Side-chain changes in a minibinder against Serratia fimbria A protein

This site on the fimbria A protein of Serratia poses a mixed chemical problem. A binder must pair with the backbone of an exposed strand while accommodating hydrophobic side chains, an arginine and an aspartate close by. The starting point is a 94-residue minibinder. All structures and binding effects described here are computed predictions; none is measured.

Target sequence: MRLRAFALLSCAPWWFAALPATADTELIGSPLQFHGTVVSRPCNIEPQSADQLVEIGTVIVKTLYRYGHTTPVPFNIKLTDCKTAVFKSVNVTFSGIEDPELPGKLAINNGTNGAAIALFDHQGADIDLNRATSAVALQNGPNVLNFTAYVQGHPSAIQNKTITEGEFRSVANFVLAYQ

Starting binder: GRVRKRIDVAGKTYILEKPSSLASLREGEKEVYSVYDGEEEIIHIEVEREKGLFVVDALDKDSGILVVFAKISSERAEEMIEQVVRSLLEKRAQ

Structure prediction before any mutation:
Amino acid sequence: MRLRAFALLSCAPWWFAALPATADTELIGSPLQFHGTVVSRPCNIEPQSADQLVEIGTVIVKTLYRYGHTTPVPFNIKLTDCKTAVFKSVNVTFSGIEDPELPGKLAINNGTNGAAIALFDHQGADIDLNRATSAVALQNGPNVLNFTAYVQGHPSAIQNKTITEGEFRSVANFVLAYQ
Amino acid sequence: GRVRKRIDVAGKTYILEKPSSLASLREGEKEVYSVYDGEEEIIHIEVEREKGLFVVDALDKDSGILVVFAKISSERAEEMIEQVVRSLLEKRAQ
Repeated sequence: MRLRAFALLSCAPWWFAALPATADTELIGSPLQFHGTVVSRPCNIEPQSADQLVEIGTVIVKTLYRYGHTTPVPFNIKLTDCKTAVFKSVNVTFSGIEDPELPGKLAINNGTNGAAIALFDHQGADIDLNRATSAVALQNGPNVLNFTAYVQGHPSAIQNKTITEGEFRSVANFVLAYQ
Repeated sequence: GRVRKRIDVAGKTYILEKPSSLASLREGEKEVYSVYDGEEEIIHIEVEREKGLFVVDALDKDSGILVVFAKISSERAEEMIEQVVRSLLEKRAQ
């Protein structure tokens, strides 16, 4: 009976296939099992892109009264050293103070100016705050996520001619979601 | 110190385990946030201080989605981490 067991040991490398070493009477060896989650960020965010200020520049109020919005200004998020082995795509969710009159638009000076900032993806589609953009396929190496923004007058402030002149700024906060 | 707090989202209670503050995190150091459903970690978050930034990697272990952001200040990073946690938990409830 025990001699047949020796004949089988000479036959195959497949005999190493992880027989569960759960025999209570053997103390000499058990496989170590390691458990954990190992995930690495597929891209680095270029530091100038982190926690951005979106500088719109000078806005002439008459442009808002006449056309409703300013000329679009480009901005971007630069990703470096991307690896596409695990994650294949990325989308962006923007956050900030939402304009009280224009849903999903970014407030200027807490919405007191009679205007807001509208954001757009690279195809010109509206981006609402707190809503993920459509996914963009990642390439190995550098990737640039391109956007545009413009200032949009509140319909009420345009009708009543109450848009406030002055310097204004807005901060575009974002998160990236890789899939 | 580490803190455990209850988070209620969509009628379900989760446990967020986190450092008491990120303010003392130094360049190259890491901190961990964990969100538990019972005893199971369902969201794993690493915060690293990197080139003066607080870089956050939040993994939803069920969907495999990795959310990444960076903030200049510890306070802004802490605020955004809680927003991201709630958003991920709301998606799980849908």

In the starting model, binder Leu66 and Val68, on the sixth strand, form backbone hydrogen bonds with target Tyr178 and Leu176. The binder's fifth strand covers target Val39, Arg41, Pro47 and Ala50. Binder Glu50 and Asp57 form salt bridges with target Arg41, as binder Lys71 and Arg76 do with target Asp51. Each variant changes the binder and is compared with the baseline, the best design so far.

Leu53Tyr + Leu59Pro is predicted to be very harmful. In the baseline, these fifth-strand leucines rest on the target, Leu53 on Pro47 and Ala50 and Leu59 on Val39. The variant cannot be placed reliably. Proline may disrupt the strand, or tyrosine may crowd the target's short helix, but the two effects cannot be separated.

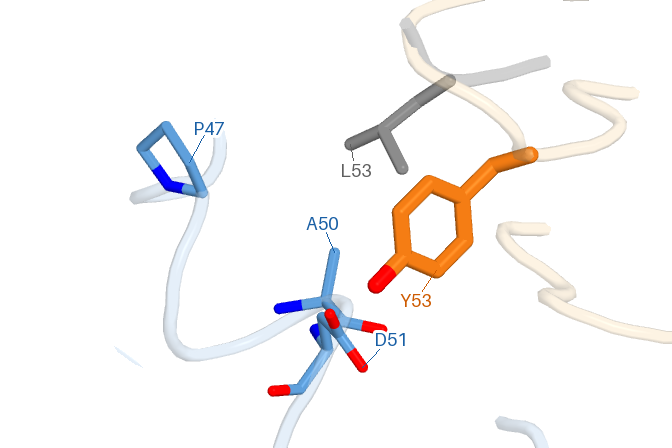
Leu53Tyr beside target Pro47, Ala50 and Asp51, with the old side chain gray, the new one orange and target residues blue. Here and below, any dashes link polar atoms that lie close in one sampled model; some don't hold up in repeat predictions, and the text doesn't count them.

With Phe69Leu + Lys71Tyr, the design is expected to be a much weaker binder. On the sixth strand, Phe69 normally covers target Val175, while Lys71 pairs with target Asp51 and hydrogen-bonds to Asn173. No dependable complex emerges, possibly because of reduced hydrophobic cover, the lost charge, or both.

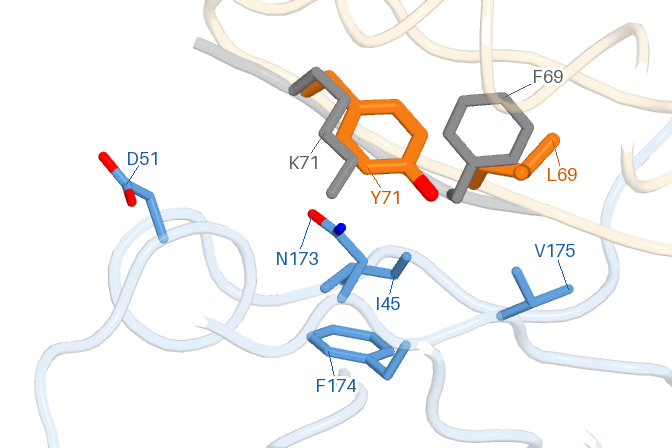
Phe69Leu + Lys71Tyr near target Asp51, Asn173 and Val175.

Lys61Glu is predicted to do substantial harm. The original lysine sits in a binder loop and only grazes target Thr37, and the variant's position on the target is uncertain. So marginal a contact does not explain the loss.

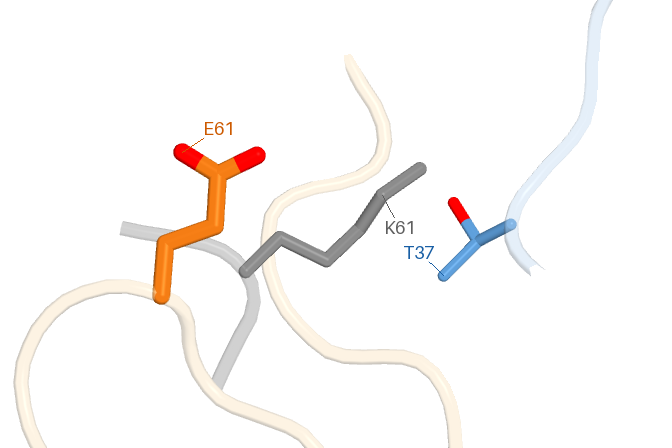
Lys61Glu near target Thr37, with the variant laid onto the earlier design's pose.

Leu66Asp is expected to give a far weaker binder. Besides pairing with the target strand, Leu66 lies against target Val39, Arg41 and Phe87. Aspartate might seem a partner for that arginine, but the variant finds no convincing fit. A short, charged group is probably costly to bury among the nonpolar neighbours.

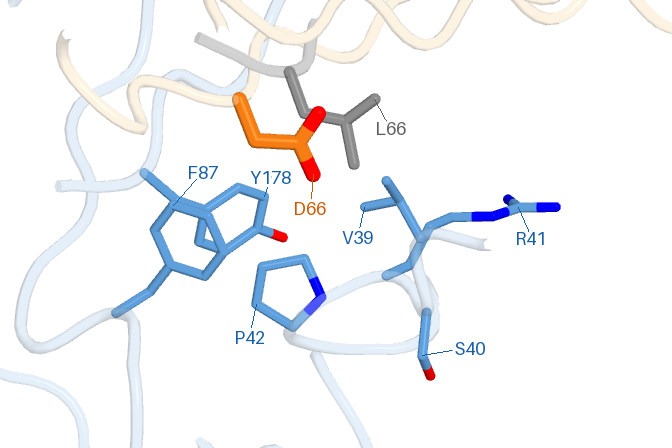
Leu66Asp among target Val39, Arg41, Phe87 and Tyr178.

Leu66Ile + Val68Leu is predicted to be strongly harmful. These positions supply the backbone bonds to target Tyr178 and Leu176, and both original side chains touch target Arg41. The new contacts cannot be established. Since both replacements remain hydrophobic, shape appears to matter at one position or both.

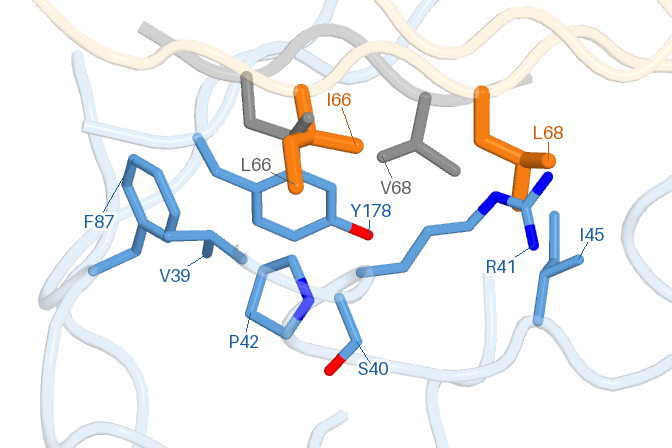
Leu66Ile + Val68Leu with target Val39, Arg41, Ile45, Phe87 and Tyr178.

Leu59Val + Ile72Phe is predicted to be harmless, though without benefit. Valine keeps the contact with target Val39 and adds Thr37. In a binder loop, Phe72 lies against target Pro47 and Asp51, where isoleucine hardly reached Asp51. Binder Leu66 gains packing with target Tyr178, while binder Met80 loses target Val175. These differences may offset each other, and the starting design remains the baseline.

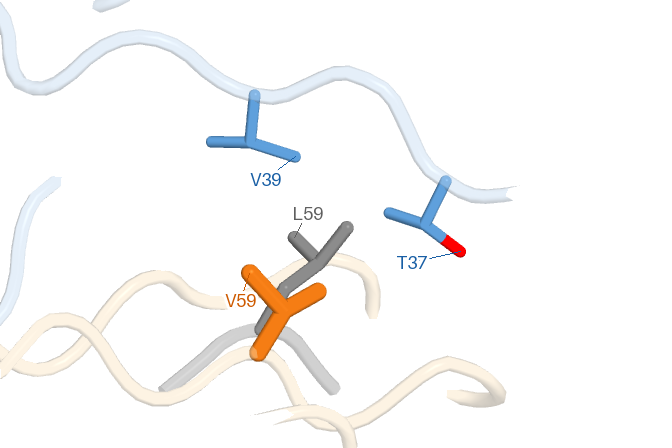
Leu59Val beside target Thr37 and Val39.

A much weaker binder is expected from Leu59Met + Val68Trp. In the baseline, Leu59 touches target Val39 and Val68 fits against target Arg41 and Tyr178. The variant has no trustworthy placement. A bulky indole could prise the paired strands apart, although the methionine may also contribute.

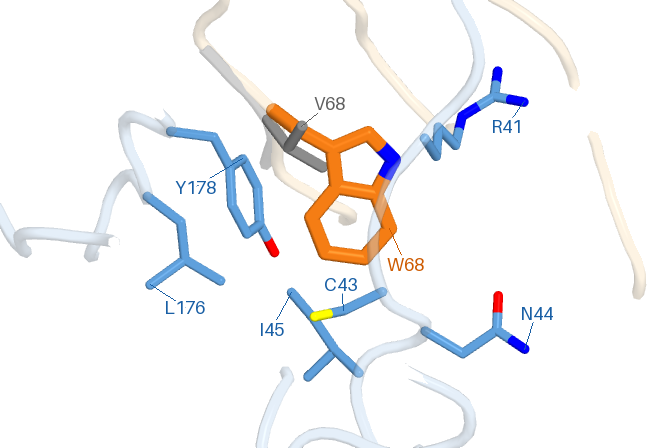
Val68Trp among target Arg41, Cys43, Ile45, Leu176 and Tyr178.

Asp57Pro + Ala70Pro is predicted to be severely harmful. It removes a fifth-strand salt bridge to target Arg41 and replaces a sixth-strand alanine that only skims target Ala50 and Asp51. No reliable bound arrangement results. Proline lacks a backbone amide hydrogen and restricts the chain, so either change could distort the binder's sheet.

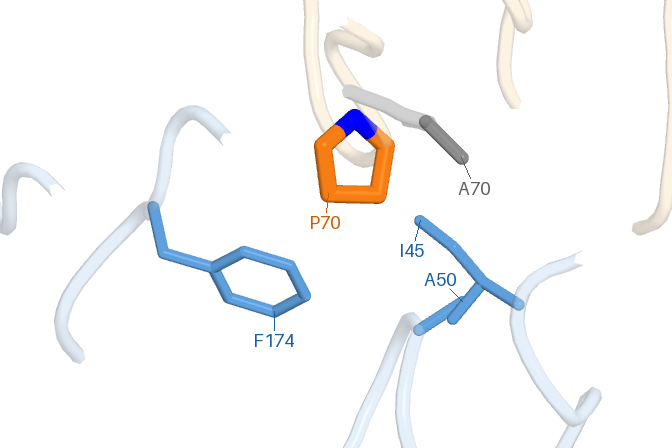
Ala70Pro near target Ile45, Ala50 and Phe174.

Val68Ile is expected to make a weaker binder. Isoleucine preserves the backbone bond to target Leu176 and the packing with Arg41 and Tyr178, and both it and binder Leu66 now reach target Pro42. The added contacts do not account for the decline. One possibility is that extra nonpolar bulk strains the fit.

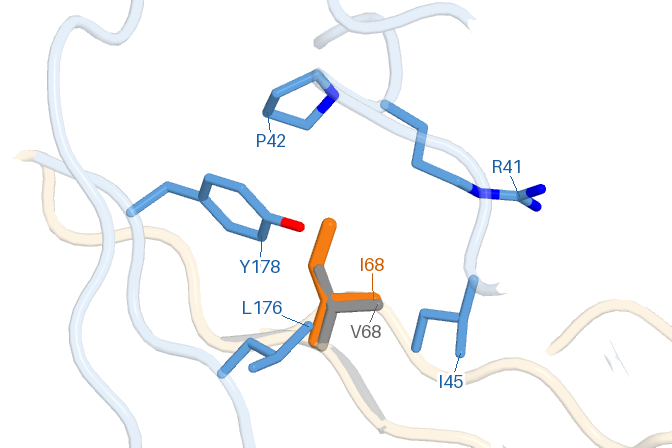
Val68Ile with target Arg41, Pro42, Leu176 and Tyr178.

Lys61Glu + Ile72Lys is predicted to be helpful, and both changes enter the baseline. Lys72 lies against target Asp51 and forms a salt bridge that isoleucine could not, while binder Arg76 gives up its own bridge to that aspartate. Glu61 has no persistent target contact in this model. Because Lys61Glu alone was predicted to be very harmful, Lys72 is the likely source of the gain, perhaps by placing a positive charge more suitably beside Asp51.

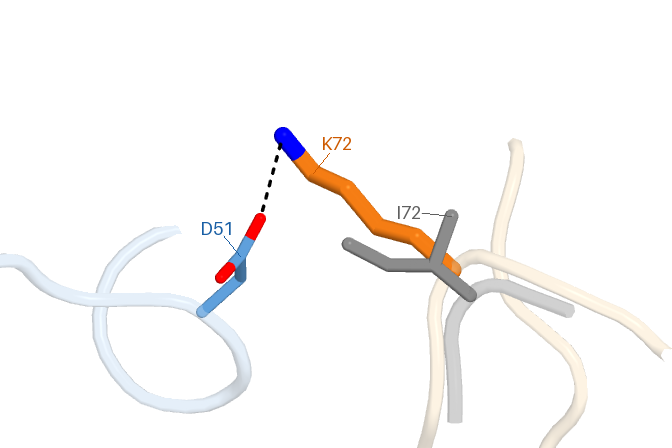
Ile72Lys beside target Asp51.

Ile65Glu + Val68Glu is expected to bind about as well as the new baseline and is not kept. On the sixth strand, Glu65 exchanges packing against target Gln179 for a hydrogen bond and touches Ala177. Glu68 retains valine's contacts, reaches target Ile45, and adds a salt bridge to Arg41 and a hydrogen bond to Tyr178. Binder Leu66 also meets target Pro42. The cost of stripping water from the carboxylates may cancel these gains.

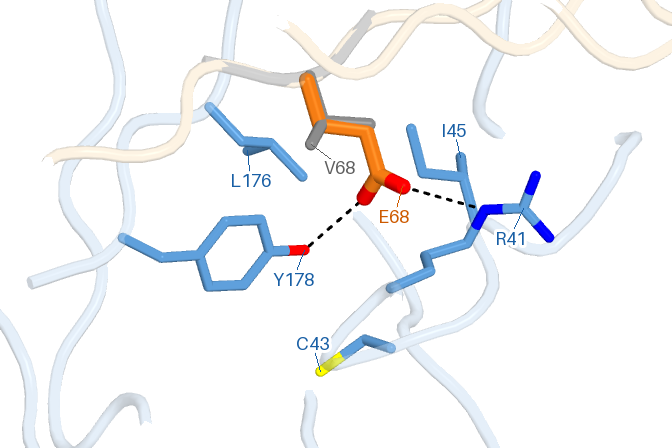
Val68Glu among target Arg41, Ile45, Leu176 and Tyr178.

Val68Gln is expected to yield a far stronger binder and is carried forward. Glutamine keeps the backbone bond to target Leu176 and the packing with Tyr178, but lies against Ile45 in place of Arg41. It also hydrogen-bonds to target Tyr178 and the backbone of Cys43. Nearby, binder Leu66 gains contact with target Pro42 and Tyr178, while binder Asp57 loses its packing with Arg41.

This single change suggests that the space between the target's loop and strand holds polar groups that valine and isoleucine cannot satisfy. A neutral amide can both donate and accept hydrogen bonds, and is generally easier to bury than a glutamate.

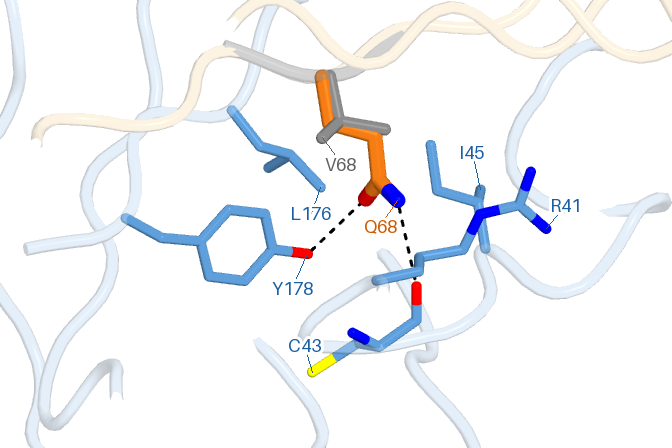
Val68Gln among target Cys43, Ile45, Leu176 and Tyr178.

Glu61Met is predicted to be harmless but no improvement, so glutamate stays. In the current baseline, Glu61 touches target Thr37 and hydrogen-bonds to it. Methionine keeps only the packing, while binder Glu41 supplies a hydrogen bond to that threonine and binder His44 also touches it, which may compensate.

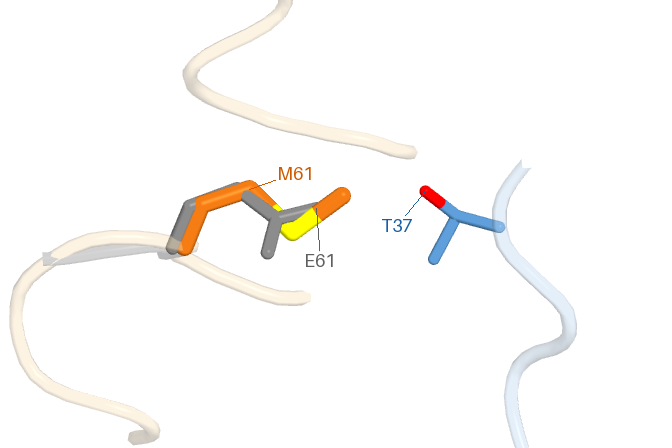
Glu61Met beside target Thr37.

Asp8Glu leaves predicted binding essentially unchanged and is not adopted. Neither side chain at this first-strand position makes lasting contact with the target. The hydrogen bond from binder Glu61 to target Thr37 disappears, suggesting that it contributes little.

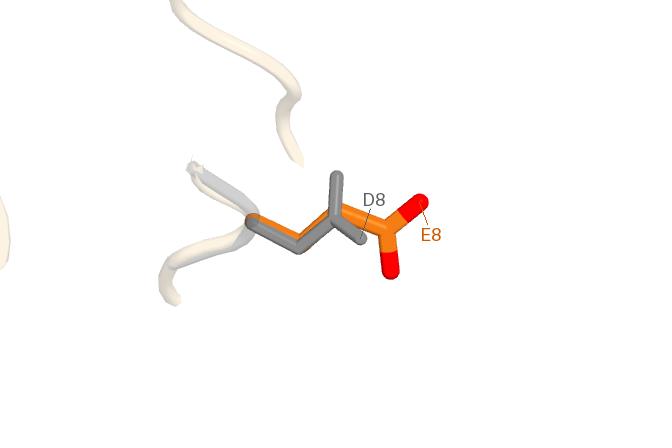
Asp8Glu, with the old binder laid onto the new pose and no target residue close enough to draw.

Leu53Ile + Lys72Tyr is expected to be neither a stronger nor a weaker binder, and the baseline stands. Ile53 covers target Pro47 and Ala50 as leucine does. Tyr72 loses the salt bridge to target Asp51, but rests on Ala50 and Asp51 and hydrogen-bonds to the backbone of Pro47. Binder Ala70 also gains contact with target Ile45. Together these interactions may substitute for the charge pair.

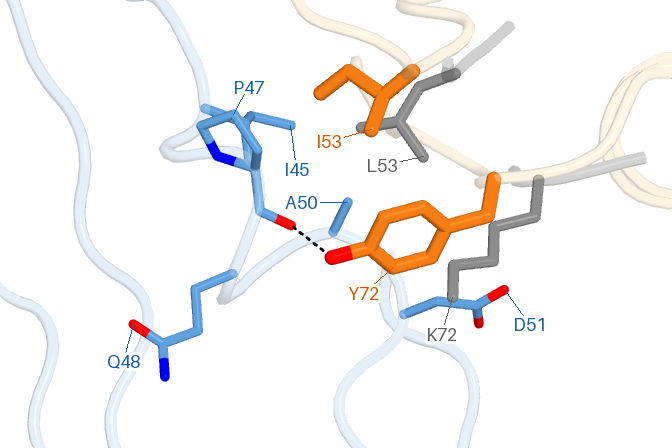
Leu53Ile + Lys72Tyr near target Pro47, Ala50 and Asp51.

Leu66Phe + Lys71Ala is predicted to be harmless, with no gain to carry forward. Phe66 keeps leucine's backbone bond and its contacts with target Pro42, Phe87 and Tyr178, adding Val39 and Arg41. Ala71 loses the hydrogen bond to target Asn173 and scarcely reaches Asp51. The binder shifts, bringing its Asp57 and Gln68 against target Arg41 and moving its Val55 away. Binder Val67 also leaves target Val175, and binder Glu61 loses its bond to Thr37. The interface seems to absorb the pair by trading contacts.

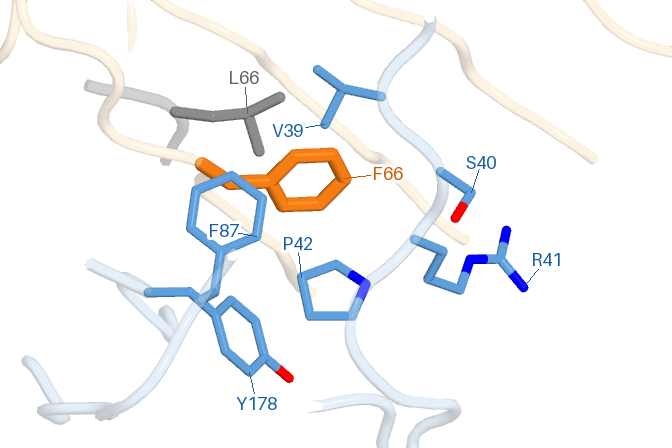
Leu66Phe among target Val39, Arg41, Pro42, Phe87 and Tyr178.

For Glu48Asp + Glu50Asp, the predicted effect is neutral, and the glutamates are retained. Both sit on the fourth strand and form salt bridges with target Arg41 in the baseline. After shortening, Asp48 keeps its bridge while Asp50 falls almost out of reach. The arginine apparently does not need every acidic partner.

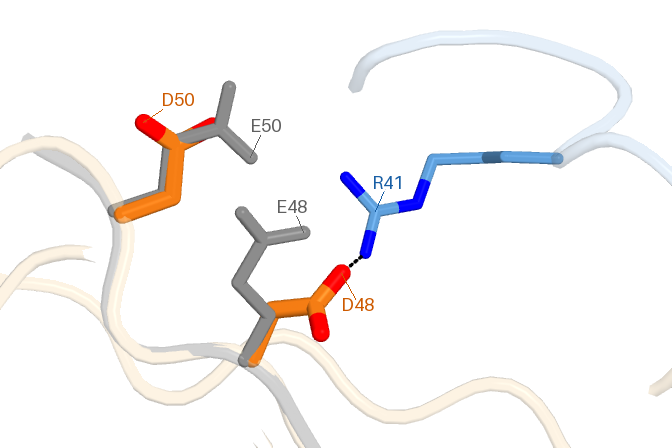
Glu48Asp + Glu50Asp beside target Arg41.

The best design overall carries Lys61Glu + Val68Gln + Ile72Lys. It is expected to be a far stronger binder than the starting design, and its interface is modelled with confidence.

Final binder: GRVRKRIDVAGKTYILEKPSSLASLREGEKEVYSVYDGEEEIIHIEVEREKGLFVVDALDEDSGILVQFAKKSSERAEEMIEQVVRSLLEKRAQ

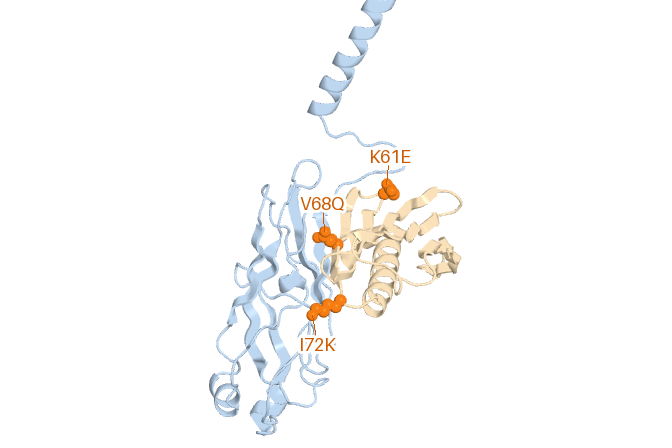
The final complex, with the target pale blue, the binder pale orange and side chains that differ from the start as orange spheres.

The predictions favor a binder whose strand pairs with target Leu176 and Tyr178 through positions 68 and 66. The clearest preference is for glutamine at 68, where it can hydrogen-bond to target Tyr178 and the Cys43 backbone. Position 66 suits a hydrophobic residue facing target Pro42 and Phe87, either leucine or, in one paired change, phenylalanine. Nonpolar side chains at binder positions 53, 59, 67 and 69 cover target Pro47, Val39 and Val175.

Around this core, the models favor acids near target Arg41, supplied by binder positions 48, 50 and 57, and lysine at 72 facing target Asp51, with tyrosine a possible alternative. They argue against aspartate at 66 and larger hydrophobic residues at 68, although only isoleucine was tried there alone. Prolines in the interface strands, seen only in paired changes, also look best avoided.